# A nanobody against a cyanovirin-N domain protein

Our target was a cyanovirin-N domain-containing protein from the fungal order Diaporthales, and the sequence used may represent just one domain of it.

The target sequence: MQVSSIITAITLALSGTTLATDGFLDSCSNFTLTDLNGVRGRSPILTATCKLNETTMWSELNLNNCLGWSAIDCSFIFPPSGGFTDSVTGCNNTFYGGDEHFGENFGCYGPCTDSNPDEYYDVFTLNSIIGNTDGSLSC

The starting nanobody: QWQLVESGGGLVQAGGSLRLSCTASGFTGIINVMGWYRQTAGNEREWVAFIGYRGRTEYADSVKGRFTISRDNAKNTVYLQMNSLKPEDTAVYYCAALGRGLDPISWGQGTPVTVSS

Predicted structure:
């Protein structure tokens, strides 16, 4: 039943899309976010331990696969179009309160082609696009 | 010296509307991101909404579809139009500013909102 197993996994992933839309902060913990300044050849990597039934799983997520940057809009975009890390500088993860607010003010400075400051700072709330699909971080 | 000055809070019945305003008085730069947080007694502040300089918005799930954030960049002013208010929206609402040359979050003094049932 190889096809049934694949269909079951796809069905579980589709069922997990509901959890992804509700945000990873509801079912994940022990967060880290590395490489915030876009080191050459690297992107910010989010790691967490996420619930799967009565157990937990560790996973990581490359944020460059989740967000893009638009120099026309001077902001992050979702879904991504070619990522953001080649465009931005000075990323930070600022949040107020405990870890239940992790990634609330993920922010970077990026280019803006249609106006004249050299860079614009924008924030994006990671919980709005990152979820827990069967124990794994996903966007 | 500059400051964030909120206004527009008050008492309103459930289902009603209020419009909050916040002006960055005396600031001479560009405020990239402005937004709103709120706080109930005994709890930490919680995020409500952000707006970027070019108008990109984000909302907490609890307010999507009911609240609208907007800004007037010429006045360094952010607005929060709150519609279909519920008793759980009762809080002190704080204006926030983020960007280069600011602390991680610069805060106003807050404006209380009470939604009666």
């Amino acid at each position: 039943m190889q096809v049934s197993s694949i269909i079951t996994a796809i069905t579980l992933a589709l069922s997990g899309t509901t959890l992804a839309t509700d945000g990873f902060l509801d079912s994940c913990s022990n967060f880290t976010l590395t490489d915030l300044n876009g080191v050459r050849g690297r992107s910010p990597i989010l790691t967490a331990t996420c619930k799967l039934n009565e157990t937990t799983m560790w996973s990581e997520l490359n944020l460059n696969n989740c967000l893009g940057w638009s120099a026309i809009d001077c902001s992050f975009i979702f879904p991504p179009s070619g990522g953001f890390t080649d465009s931005v500088t000075g990323c930070n993860n600022t949040f107020y309160g405990g870890d239940e607010h992790f990634g609330e003010n993920f922010g970077c400075y990026g280019p803006c082609t249609d106006s004249n400051p050299d860079e614009y700072y924008d924030v994006f709330t990671l919980n709005s696009i990152i979820g827990n699909t069967d124990g794994s971080l996903s966007c | 010296q500059w400051q964030l000055v909120e206004s527009g809070g008050g008492l309103v019945q459930a289902g009603g509307s209020l419009r909050l305003s916040c002006t960055a008085s005396g600031f001479t730069g560009i405020i990239n991101v402005m937004g709103w947080y709120r706080q109930t007694a005994g709890n930490e502040r919680e995020w409500v909404a952000f707006i970027g300089y070019r108008g990109r918005t984000e909302y907490a799930d609890s307010v999507k579809g009911r609240f609208t954030i907007s800004r007037d960049n010429a006045k360094n002013t952010v607005y929060l139009q709150m519609n279909s208010l519920k008793p759980e929206d009762t809080a002190v609402y704080y204006c926030a500013a983020l960007g280069r040359g600011l602390d991680p979050i610069s805060w106003g003094q807050g404006t209380p909102v009470t939604v009666s049932s």

The site consisted mostly of strands and loops. Through it ran the target's Y120 to F124 strand, where aromatic rings and V123 surrounded the acidic D122. Target residues C74, Y96, N105 and Y109 extended the surface. Numbering here is sequential along each chain and follows no antibody scheme.

All the structures and outcomes we will discuss were computed, and none was measured. A script chose the edits, and each variant was compared with the running best, initially the starting nanobody.

## The CDRs along the aromatic strand

Let us begin with V33W, in the binder's CDR1. The valine rested against target Y121 and V123. This variant ranked worse, and the prediction gave it no reliable binding pose. Tryptophan was probably too large for a space that suited valine.

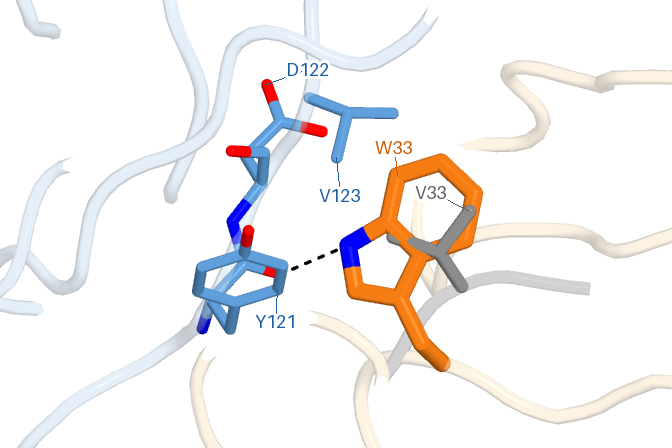
V33W near target Y121, D122 and V123, with the old side chain in gray, the new one in orange and target residues in blue. These views use one predicted model apiece and draw its polar contacts as dashes; some don't hold up in repeat predictions, and the text doesn't count them.

In CDR2, E58F replaced a glutamate that lay against target F124 and T125 and hydrogen-bonded to both the backbone and the side chain of T125. It came out behind in the prediction, with its placement uncertain. A phenyl ring cannot make those hydrogen bonds, and its bulk may have been awkward too.

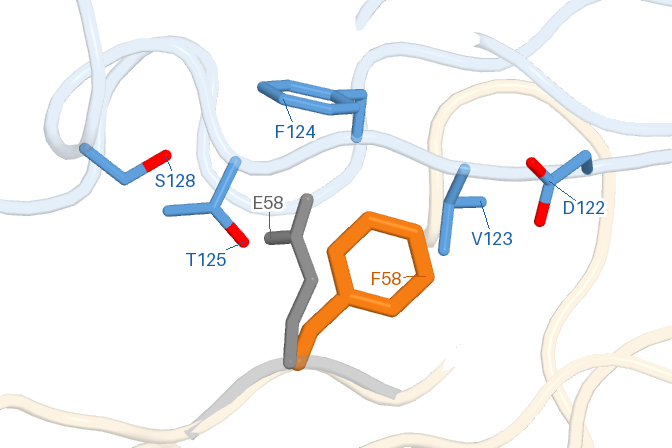
E58F, overlaid on the earlier design's pose, beside target F124, T125 and S128.

Also in CDR2, R54Y put a ring in place of an arginine that leaned on target C74 and Y120. The variant ranked worse. There was no trustworthy pose to inspect, but a rigid ring may have been unable to follow the path of the flexible arginine.

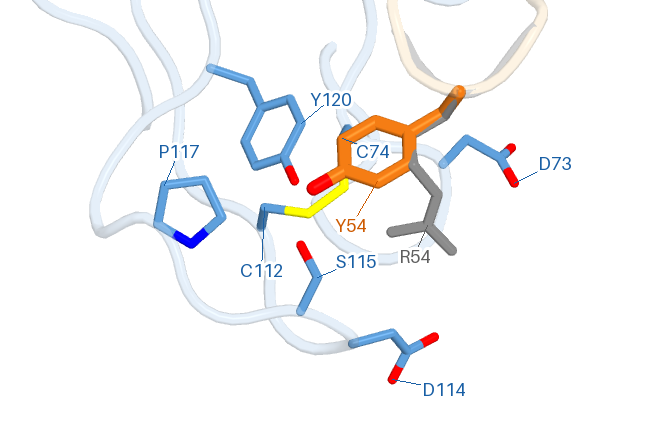
R54Y, overlaid on the earlier design's pose, near target C74, D114 and Y120.

R54T offered the same target residues, C74 and Y120, a small polar side chain. It also fell behind the running best and could not be placed with confidence. Threonine presumably lacked the arginine's reach, its charge, or both.

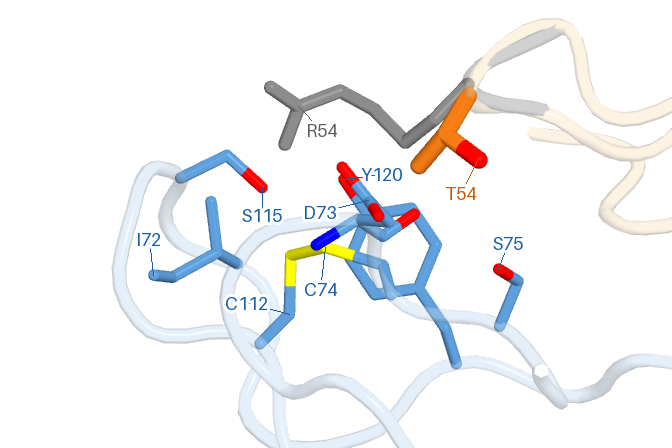
R54T on the earlier design's pose, with target C74, S75 and Y120.

The binder's F50, in CDR2, lay against target N105 and V123, and F50I kept it hydrophobic while removing the ring. The result ranked worse, without a dependable pose. Perhaps a branched side chain could not cover this patch as a flat ring did.

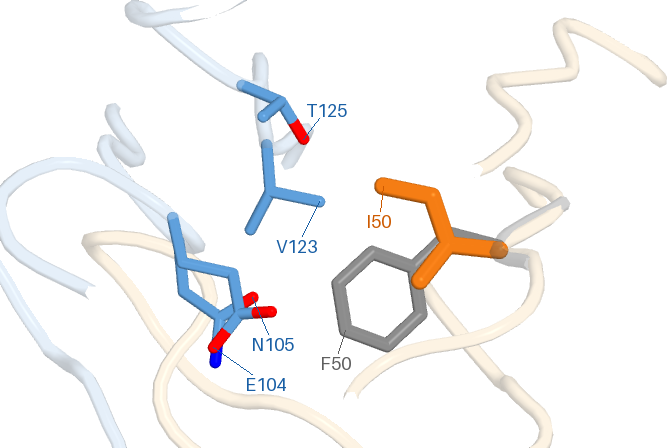
F50I, superimposed on the earlier design's pose, facing target N105 and V123.

Over in CDR3, R100H changed an arginine that formed a salt bridge with target E119, rested on target Y109 and hydrogen-bonded to that tyrosine through its own backbone. The prediction put this variant behind and left its pose unresolved. Histidine is shorter and mostly neutral, so it probably replaced neither the reach nor the charge.

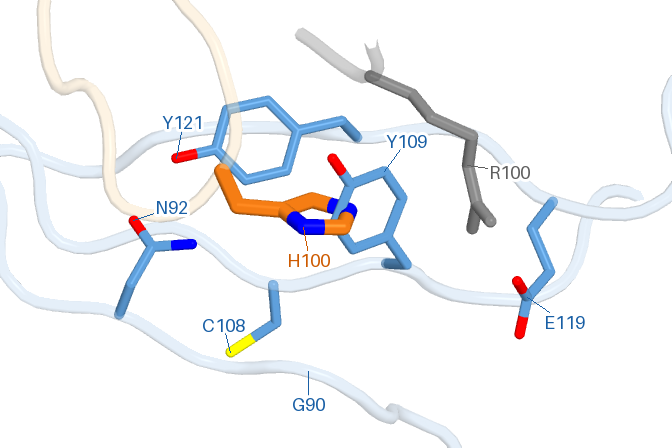
R100H on the earlier design's pose, near target Y109, E119 and Y121.

R54H brought histidine to the CDR2 arginine that touched target C74 and Y120. It ranked worse, again with no convincing pose. Tyrosine, threonine and histidine all lack a long, positively charged chain, which may have mattered near the target's acidic D73 and D114.

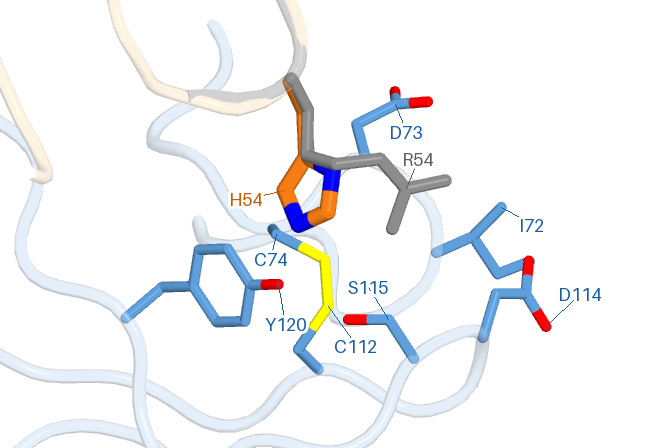
R54H, overlaid on the earlier design's pose, among target D73, C74, D114 and Y120.

Next door, Y53F removed only the hydroxyl from a binder tyrosine in contact with target Y120. This variant came out behind, and its pose was uncertain. The hydroxyl had shown no hydrogen bond to the target, so the contacts did not explain the loss.

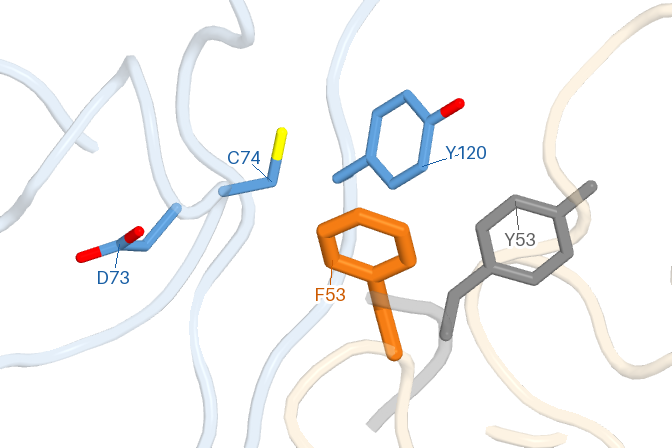
Y53F beside target D73, C74 and Y120.

Back in CDR1, N32L swapped an asparagine touching target Y121 for a hydrophobic residue of similar size. It ranked worse than the running best. No reliable pose emerged, but hydrophobicity alone was apparently not enough here.

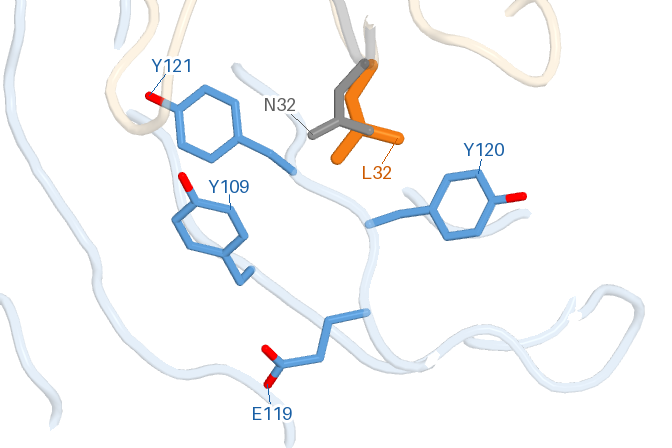
N32L on the earlier design's pose, next to target E119, Y120 and Y121.

E58N shortened and neutralized the CDR2 glutamate that touched target F124 and hydrogen-bonded to T125. The ranking was about unchanged, so the starting nanobody remained the running best. The asparagine hydrogen-bonded to the backbone of target V123 instead. Elsewhere, binder W47 gained contact with target N105, while binder R100 stopped resting on target Y109. Set beside E58F, this suggested that hydrogen bonding mattered more at this position than negative charge.

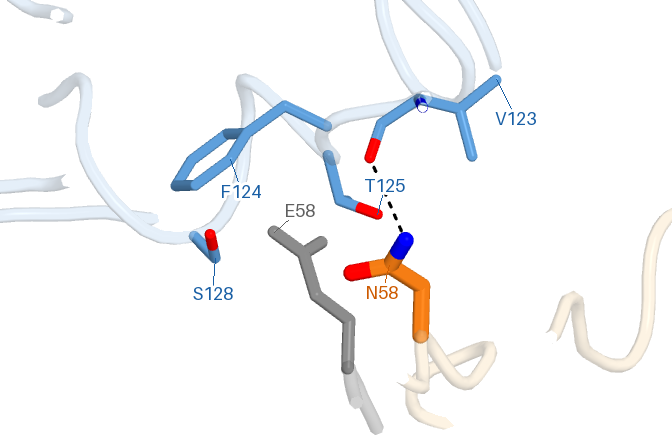
E58N alongside target V123, F124, T125 and S128.

## The target loops around D114 and Y96

I30R placed a long, charged side chain in CDR1, where the isoleucine had made no consistent contact with the target. It came out ahead in the prediction and became the running best. The arginine formed a salt bridge with target D114 and lay against Y120. Binder N32 also reached target Y120, and binder E44 hydrogen-bonded to the backbone of target G97, although binder V33 lost touch with target V123. The likely gain was that an idle position now reached an acidic and aromatic patch.

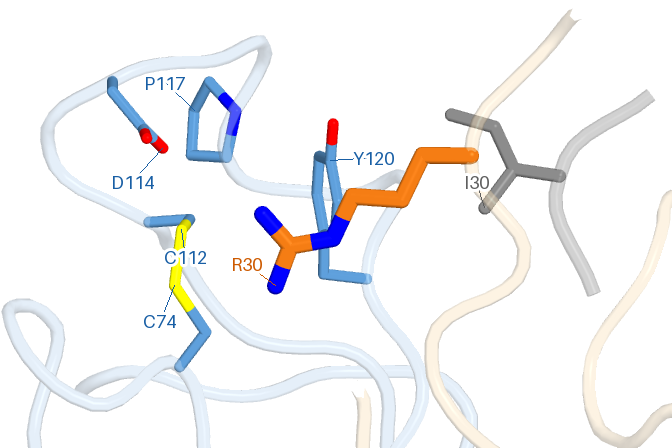
I30R near target D114, P117 and Y120.

With R30 carried forward, I105V trimmed a methyl group from a CDR3 isoleucine that touched target Y96. The variant ranked far worse and had no dependable pose. Looser packing may have contributed, but that contact hardly explained so large a drop.

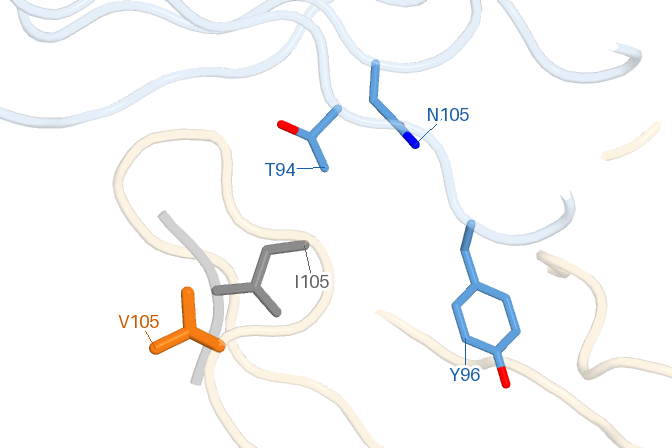
I105V with target T94, Y96 and N105.

R54Y was then applied to the design carrying R30. Here binder R54 hydrogen-bonded to the backbone of target I72 and formed a salt bridge with D114. The tyrosine variant came out far behind, with no secure placement. Tyrosine could not have kept the salt bridge, which fitted the idea that this position needed length and positive charge.

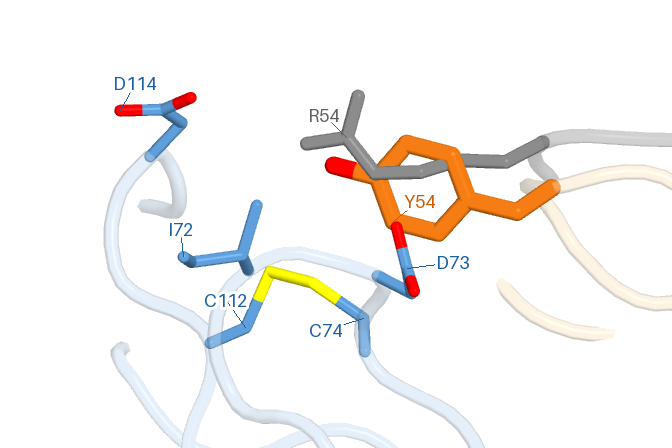
R54Y near target I72, D73, C74 and D114.

## The strand faces at Y121, T94 and D122

N32F introduced a ring into CDR1, where the asparagine now touched target Y120 and Y121. It ranked better and joined R30 in the running best. The phenylalanine lay against both tyrosines and target E119. Binder V33 regained target V123, while binder R30 lost its salt bridge with target D114 and gained a hydrogen bond to Y120. Recall that leucine had fallen behind here. A flat aromatic face may have suited the tyrosines better, although leucine was tried without R30, so the comparison was imperfect.

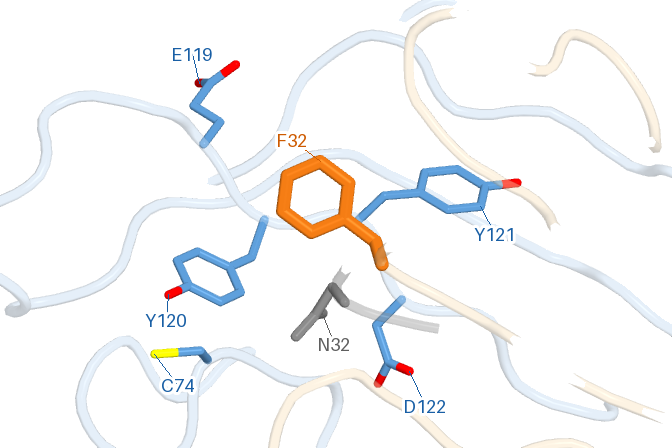
N32F beside target E119, Y120 and Y121.

I105V was next made in the design with R30 and F32, where the binder's isoleucine rested on target T94. This time it ranked about level with the running best, and the isoleucine stayed. The valine touched target Y96 instead, plausibly an even trade. The same edit had been very costly before, so its effect seemed to depend on the rest of the interface.

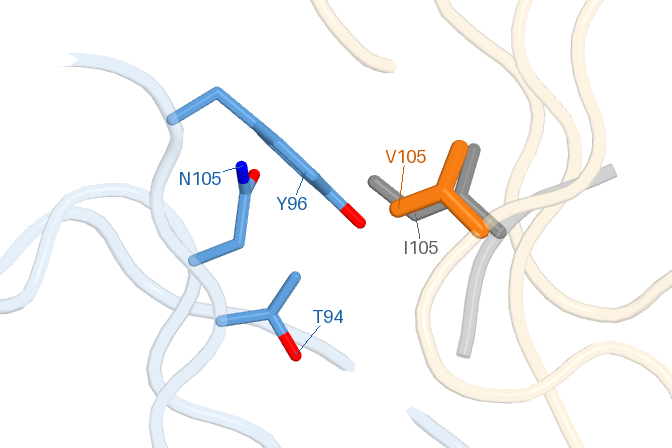
I105V shown with target T94, Y96 and N105.

G52N added a side chain in CDR2, where glycine had only grazed target D122. The variant came out far ahead in the prediction and became the running best. The asparagine fitted against D122 and hydrogen-bonded to both it and target S75. Binder L98 also gained contact with target N105, while the salt bridges from binder R54 to target D114 and from binder R100 to target E119 were lost. An amide can both donate and accept hydrogen bonds, and it probably filled a polar gap well enough to outweigh those losses.

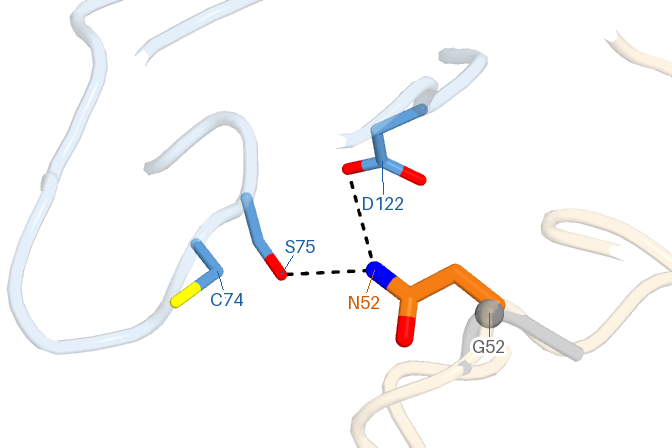
G52N facing target C74, S75 and D122.

N52D turned that binder amide, with its hydrogen bonds to target S75 and D122, into a carboxylate of nearly the same shape. It ranked far worse and gave no credible pose, so N52 was kept. Aspartate would have removed the hydrogen-bond donor and set a negative charge beside D122, which suggested that filling the space was not sufficient.

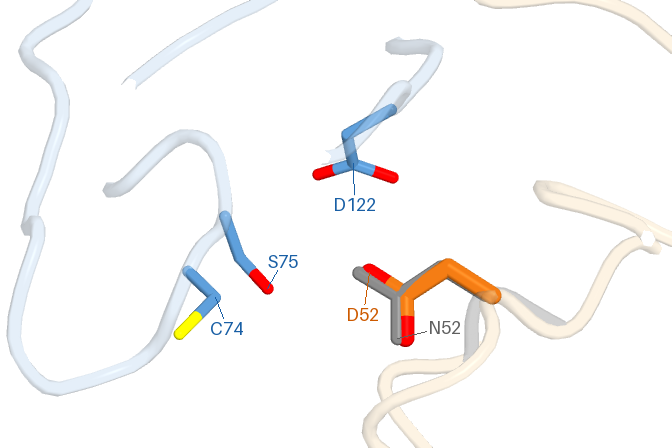
N52D, overlaid on the earlier design's pose, with target C74, S75 and D122.

## The interface as a whole

The best design overall carried I30R, N32F and G52N. It ranked far better than the starting nanobody, and its interface was predicted with confidence.

Its sequence: QWQLVESGGGLVQAGGSLRLSCTASGFTGRIFVMGWYRQTAGNEREWVAFINYRGRTEYADSVKGRFTISRDNAKNTVYLQMNSLKPEDTAVYYCAALGRGLDPISWGQGTPVTVSS

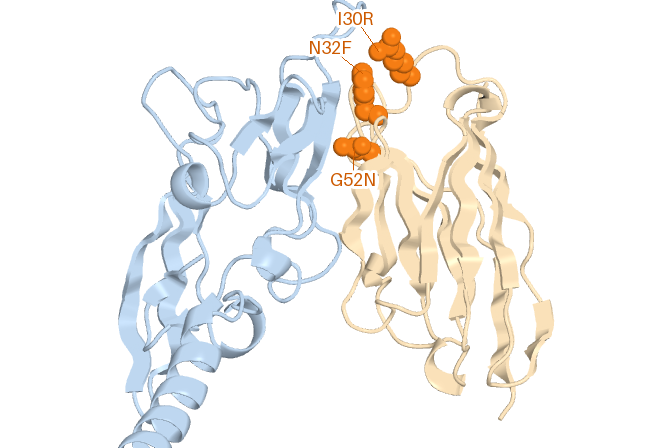
The whole final complex, with the target in pale blue, the binder in pale orange and the side chains that differ from the start as orange spheres.

So what did this target want from a binder? Around the target's Y120 and Y121, the predictions favored an aromatic ring at binder position 32, a compact valine at 33 and tyrosine at 53. They also favored arginine at 30, which ended up touching target N116 and hydrogen-bonding to Y120.

Farther along the strand, they favored a neutral amide at binder position 52, linking target S75 and D122, a ring at 50 over target V123, and a hydrogen-bonding side chain at 58. Arginine ranked above the alternatives tried at binder positions 54 and 100, and isoleucine was the safer choice at 105. Binder R56 paired with target D122, framework Y37 hydrogen-bonded to target N105, and framework R45 and W107 covered target Y96, although none of these was tested by an edit.

The predictions argued against bulky rings at binder positions 33 and 58, leucine at 32, isoleucine at 50, phenylalanine at 53, and giving up the arginines at 54 and 100. At 52, facing the target's D122, they strongly favored a neutral hydrogen-bond donor over a negative charge.